An antibody Fv against a hemerythrin family protein

The starting design was an antibody Fv that sat against a mostly helical surface of a hemerythrin family protein, chiefly through its heavy-chain loops.

Target: MNIEWKDSYLVGDGRIDSQHRHLFKLADLVVNAPDQNEFRLAAMQLYGYMRTHFADEEILMRTSNYPAYHEHQQLHNELLTRFNAISHSFAQGVWNKDEILAFMTTWLLEHIGQEDAKIAAYIRQQSP

Starting design: VH: EVQLVESGGGLVQPGGSLRLSCAASGFDISYFDMHWVRQAPGKGLEWVASIRVFRGRTYYADSVKGRFTISADTSKNTAYLQMNSLRAEDTAVYYCARLGTKSLSQISLLYDYWGQGTLVTVSS VL: DIQMTQSPSSLSASVGDRVTITCRASQDIGDNLAWYQQKPGKAPKLLIYSATSLESGVPSRFSGSRSGTDFTLTISSLQPEDFATYYCQQFDFSSGISTFGQGTKVEIK

Here is the predicted structure of the unmutated complex.
Amino acid sequence: MNIEWKDSYLVGDGRIDSQHRHLFKLADLVVNAPDQNEFRLAAMQLYGYMRTHFADEEILMRTSNYPAYHEHQQLHNELLTRFNAISHSFAQGVWNKDEILAFMTTWLLEHIGQEDAKIAAYIRQQSP
Amino acid sequence: EVQLVESGGGLVQPGGSLRLSCAASGFDISYFDMHWVRQAPGKGLEWVASIRVFRGRTYYADSVKGRFTISADTSKNTAYLQMNSLRAEDTAVYYCARLGTKSLSQISLLYDYWGQGTLVTVSS
Amino acid sequence: DIQMTQSPSSLSASVGDRVTITCRASQDIGDNLAWYQQKPGKAPKLLIYSATSLESGVPSRFSGSRSGTDFTLTISSLQPEDFATYYCQQFDFSSGISTFGQGTKVEIK
């Protein structure tokens, strides 16, 4: 089953929106991994891309003078730390697809649907 | 096997307090939102409160704000509902439910597992 | 707040009948609608998620559909075990609020 991108997830920056689409593709690989070895490989790919994506978002926040920059950066650090810990635990044999799905769903909805949308709203307000 | 087991219900006078527990097994509650949903005798389902355990975020129905507190203890894999200043209209069966989704391709949040409920009766 | 208006409040039908239950959302919720079955003395059980998707282990006589903000649960050929109360529900992630319809009691004649 493939994860489908929705236009409601757009934040209005072409680079960031392209990265969000790729994050959904990598999340699909994690969720549909057939065993723990494939999960480990997919999780490593997602983790690496999350680091790149968050770095690019942080540049966007700095260049737009986003007022909650430090708060949002802290969310990135917490998500990376939590994802790495959970991925390690799952790869060590505590693998449960329901838990993986729940974590990925909440992460995507909170980060993309709420926190990144705040950046887009701020930028839109600055450039009528 | 996923199970949710509620406990702590009983008979209490108006203005009293009770603490409900929802013991989870077969999954780690830290990955989920945990909800309390109640049903007054002969009535429909009413959402009461929820906790996003991962972030510690809590949400409450207007009818219980300021009186009820939801919490979780991940070391015991248990969610709690502290009910204070109880009223007759709080009389209900209280269910614990897990909020989840079935896929990332179309995210729709739903209650995939429920406990069997615990009865709270508020009566003078 | 999003309100779910469910109808009818009750109905009586015979085994083999087609049964239709409706929910209307007060605003656009997309496909974010679930249906639950509850038998007396038991916890609710998930039947339909994402408006139209059948939960694993649920008989194929159950189906869900959507037209705008109107949602329908259909039982194509009512069976004795379908005697229950049915609820629609949505969860709004942004507000943290969950809302149920008032319920529909299905009684076998």

Numbering runs sequentially along each chain. CDR-H1 lay near target R82 and E99, CDR-H2 presented arginines to target E110, and CDR-H3 covered a largely hydrophobic patch including target A27, L101 and M104. All structures and mutational effects were inferred from predictions rather than measured. Each step modified the template, meaning the best design so far.

Step 1 was heavy-chain Y31G, removing a ring that rested against target I86, E99 and F103. The calculation strongly disfavored it. No reliable pose emerged, perhaps because glycine left no side chain to pack and loosened CDR-H1.

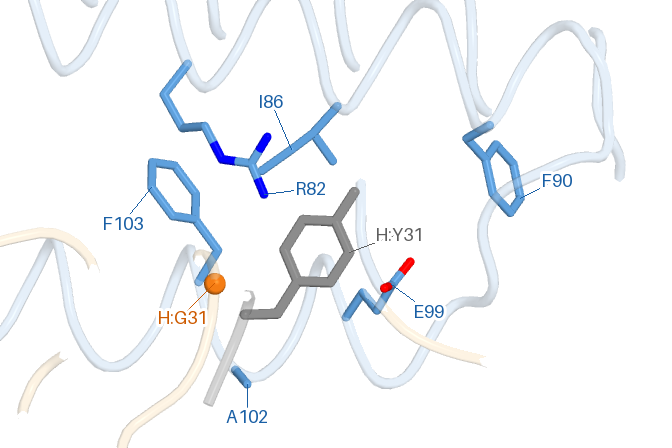
Heavy-chain Y31G near target I86, E99 and F103, with the old side chain gray, the new residue orange and target residues blue. Here and below, any dashes link polar atoms that lie close in one sampled model; the text follows the consensus of the predictions, so the two can differ.

Step 2, light-chain S98A, altered a CDR-L3 serine with no lasting target contact. The calculation was indifferent. Alanine made no steady contact either, and the template was kept.

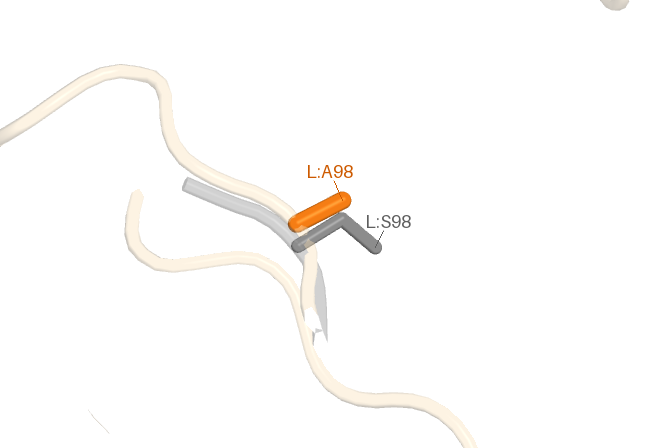
Light-chain S98A, with no target residue close enough to draw.

In step 3, heavy-chain G26R replaced a CDR-H1 glycine that grazed target N96. It was neither favored nor disfavored, and was set aside. Arginine also only brushed that residue, suggesting a peripheral position.

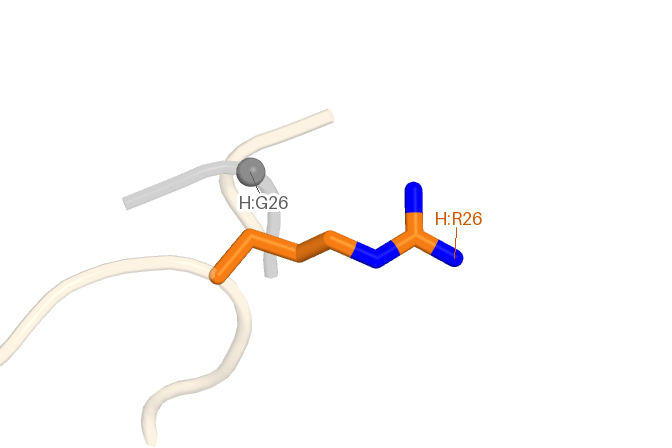
The site of heavy-chain G26R.

Step 4 combined heavy-chain F32L, S105N and I107R. The CDR-H1 phenylalanine had contacted target D98, E99 and A102, while in CDR-H3 the serine met target M1 and the isoleucine target T105 and L109. This combination was heavily disfavored, and the Fv could not be placed with confidence. Losing the ring or forcing a charge into nonpolar packing could have been responsible, but no mutation was isolated.

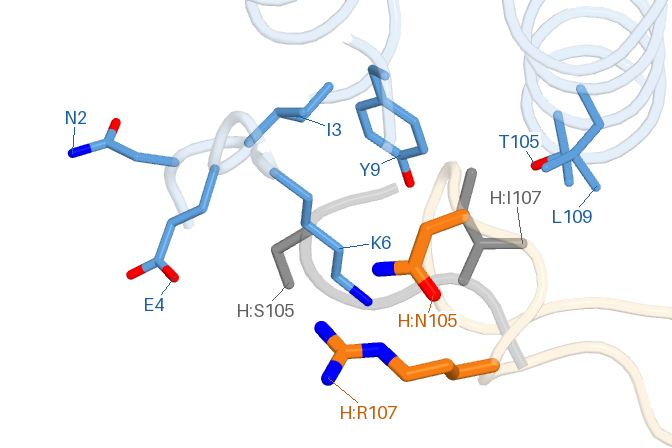
Heavy-chain I107R and S105N with target I3, E4, T105 and L109.

Step 5 introduced heavy-chain K102W in CDR-H3, where lysine scarcely reached target L101. The calculation disfavored it by a wide margin. No dependable pose was available to explain why, though the bulky indole may have disturbed the loop.

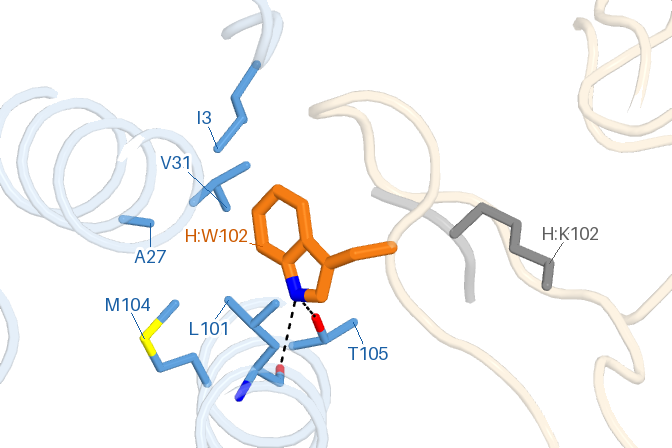
Heavy-chain K102W with target V31, L101, M104 and T105.

In step 6, light-chain N32D changed a CDR-L1 asparagine that lacked a steady partner. The mutation was favored and entered the template. Aspartate formed a salt bridge with target K6, and heavy-chain S105 gained a backbone hydrogen bond with target E4. The benefit probably came from meeting the lysine's charge without adding bulk.

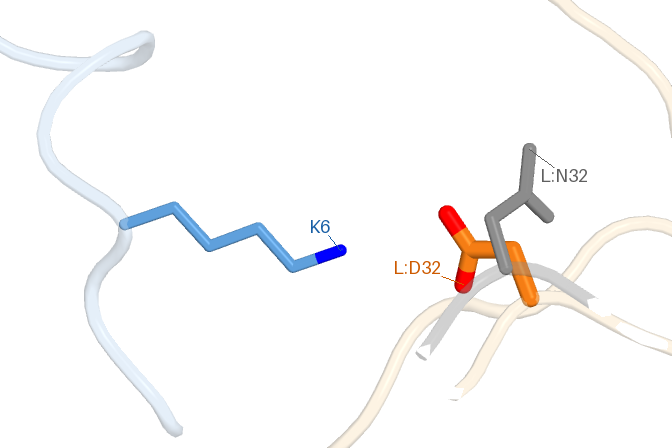
Light-chain N32D beside target K6.

Step 7 joined heavy-chain D28K, K102V and I107L. The CDR-H1 aspartate had made a backbone hydrogen bond with target E99, the lysine had skimmed target L101, and the isoleucine had lain against target T105 and L108. The set was strongly disfavored. The new lysine kept the hydrogen bond, valine remained marginal, and leucine reached target Y9 and F24, but heavy-chain R52 lost its salt bridge to target E110. That loss may have outweighed the added packing, although no single mutation could be blamed.

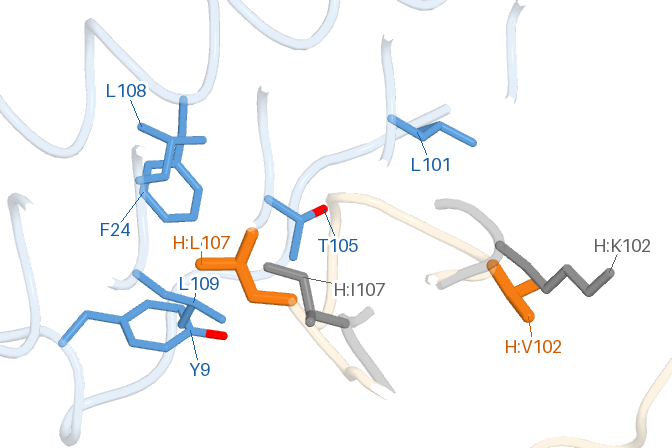
Heavy-chain I107L and K102V with target Y9, F24, L101 and T105.

Step 8 was light-chain S94M, at a CDR-L3 serine lightly touching target Q114. The calculation showed no real preference, so the template stood. Methionine settled against target G113 and Q114, with a backbone hydrogen bond to the latter, but these contacts brought no evident benefit.

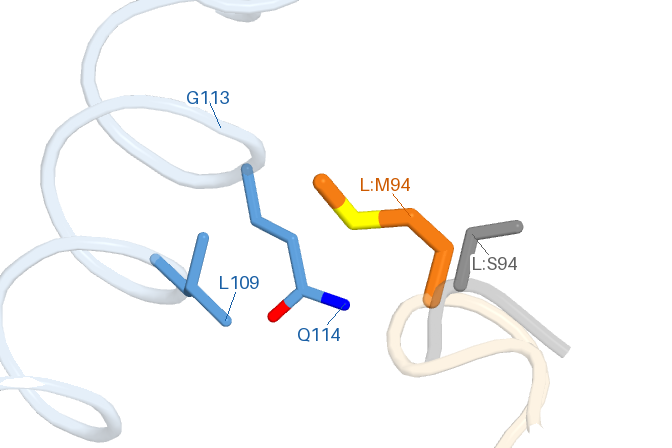
Light-chain S94M near target L109, G113 and Q114.

Step 9 repeated heavy-chain G26R on the current template, where glycine now made a backbone hydrogen bond with target N96. The result was again neutral, and glycine stayed. Arginine gave up the bond, which therefore seemed to matter little.

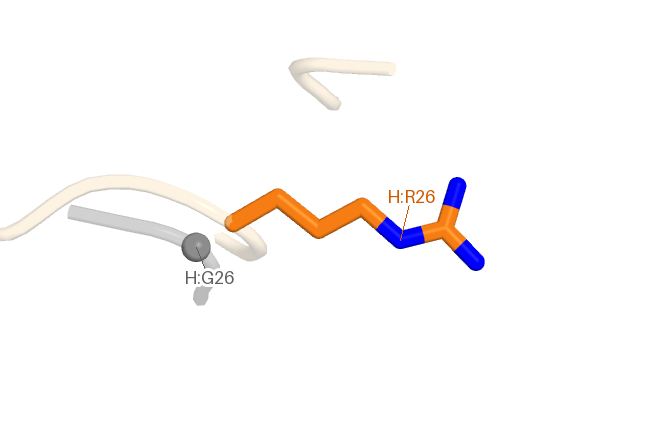
Heavy-chain G26R, with no target residue in drawing range.

In step 10, heavy-chain V53M replaced a CDR-H2 valine that had no persistent target contact. The calculation favored it, and it was carried forward. Methionine only grazed target R82, but neighboring heavy-chain F54 gained a backbone hydrogen bond with that arginine and contact with target F103, while heavy-chain Y31 reached target F90. Some other contacts were lost, and the gain probably reflected an indirect resettling of the loops.

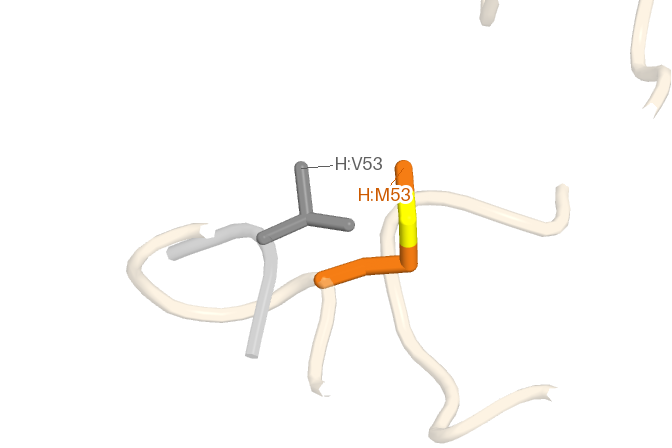
The site of heavy-chain V53M.

Step 11, heavy-chain D28E, lengthened the residue that shared a backbone hydrogen bond with target E99. It made little difference to the calculation and was not retained. Glutamate preserved both charge and bond, and its added contact with that like-charged residue apparently offered little.

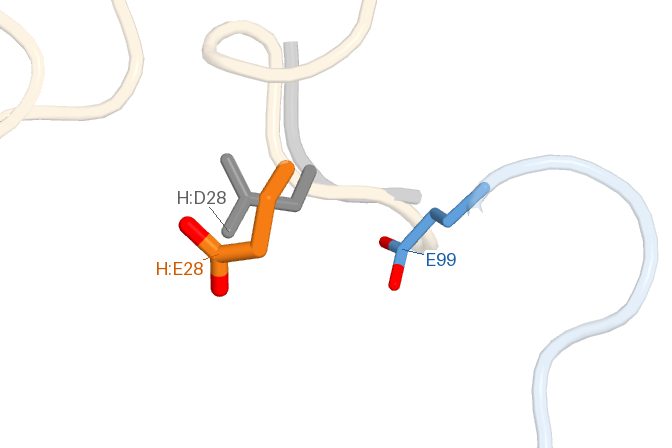
Heavy-chain D28E beside target E99.

Step 12 was heavy-chain L104G, at a CDR-H3 leucine nestled among target A27, D28, V31, L101, M104, T105 and L108. It was sharply disfavored. Glycine merely brushed target M1 and E4, and its loop neighbors lost hydrogen bonds to target E4 and K6. The leucine had likely been a hydrophobic anchor that positioned the whole loop.

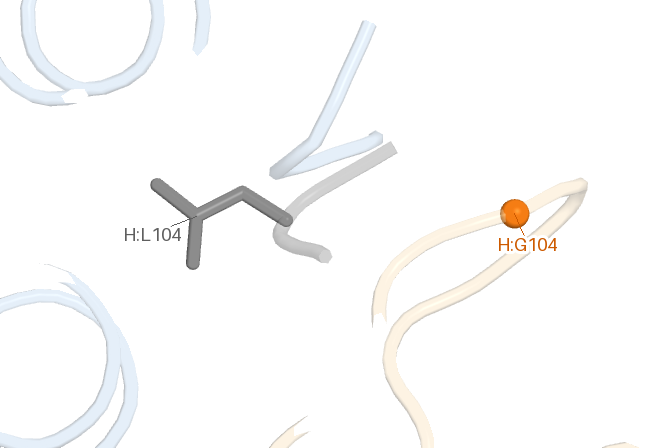
Heavy-chain L104G, with the earlier binder overlaid on the new pose.

Step 13 combined heavy-chain Y31T, T101N and S103K. The tyrosine had leaned on target I86, F90, E99 and F103. In CDR-H3, the threonine had contacted target L101 and T105, and the serine had just reached target L101. The calculation favored the trio, which became the template.

Heavy-chain T31 hydrogen-bonded to target R82, fitted against target A102 and F103, and made backbone hydrogen bonds with target T106 and W107. Heavy-chain N101 hydrogen-bonded to target T105 and the backbone of target L101, whereas heavy-chain K103 remained marginal. Heavy-chain D28 traded its bond with target E99 for a salt bridge to target R82, though it stayed near the glutamate's like charge. These polar contacts plausibly repaid the lost ring, but the credit belonged to the group.

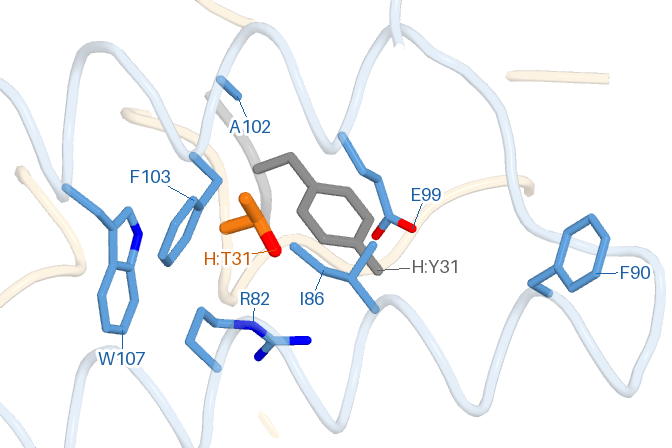
Heavy-chain Y31T among target R82, I86, A102, F103 and W107.

In step 14, heavy-chain R52E reversed the charge of a CDR-H2 arginine that lay against target E110 in a salt bridge. The calculation strongly disfavored the reversal and gave no trustworthy pose. Repulsion between the glutamates was the likely cause.

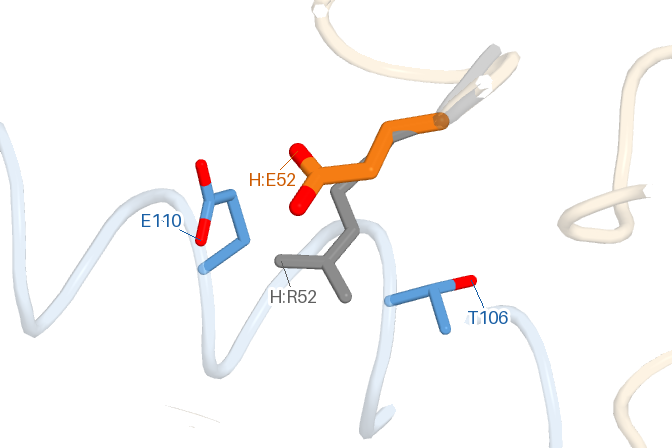
Heavy-chain R52E with target T106 and E110.

The best design was therefore the product of step 13, carrying light-chain N32D and heavy-chain Y31T, V53M, T101N and S103K. It was strongly favored over the start, and its interface was predicted with confidence.

Final design: VH: EVQLVESGGGLVQPGGSLRLSCAASGFDISTFDMHWVRQAPGKGLEWVASIRMFRGRTYYADSVKGRFTISADTSKNTAYLQMNSLRAEDTAVYYCARLGNKKLSQISLLYDYWGQGTLVTVSS VL: DIQMTQSPSSLSASVGDRVTITCRASQDIGDDLAWYQQKPGKAPKLLIYSATSLESGVPSRFSGSRSGTDFTLTISSLQPEDFATYYCQQFDFSSGISTFGQGTKVEIK

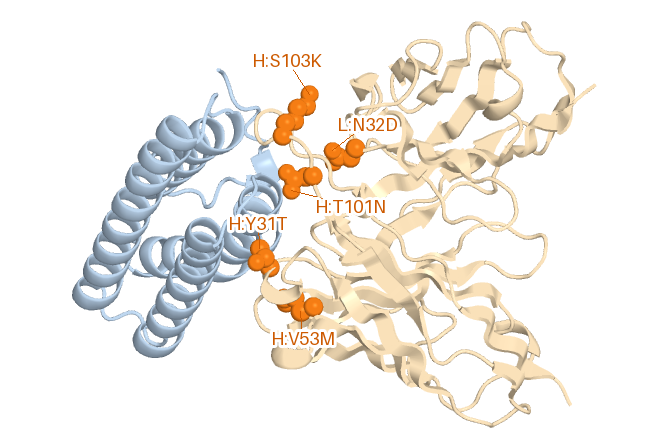
The final complex, with the target pale blue, the binder pale orange and mutated side chains as orange spheres.

Against this target, the predictions favored a hydrophobic anchor supported by complementary charges. Heavy-chain L104 supplied the aliphatic side chain for the patch around target A27, L101 and M104, with further packing from heavy-chain F32, F54 and I107 and light-chain F93. Heavy-chain R52, R55 and R57 met the acidic target residues E71, E110 and E115, while an acid at light-chain position 32 suited target K6. Methionine was preferred at heavy-chain position 53, and small hydrogen-bonding residues at heavy-chain positions 31 and 101 were favored as part of a group.

The predictions argued against glycine at heavy-chain position 31 or 104, tryptophan at heavy-chain position 102, and changes that broke the pairing of heavy-chain R52 with target E110.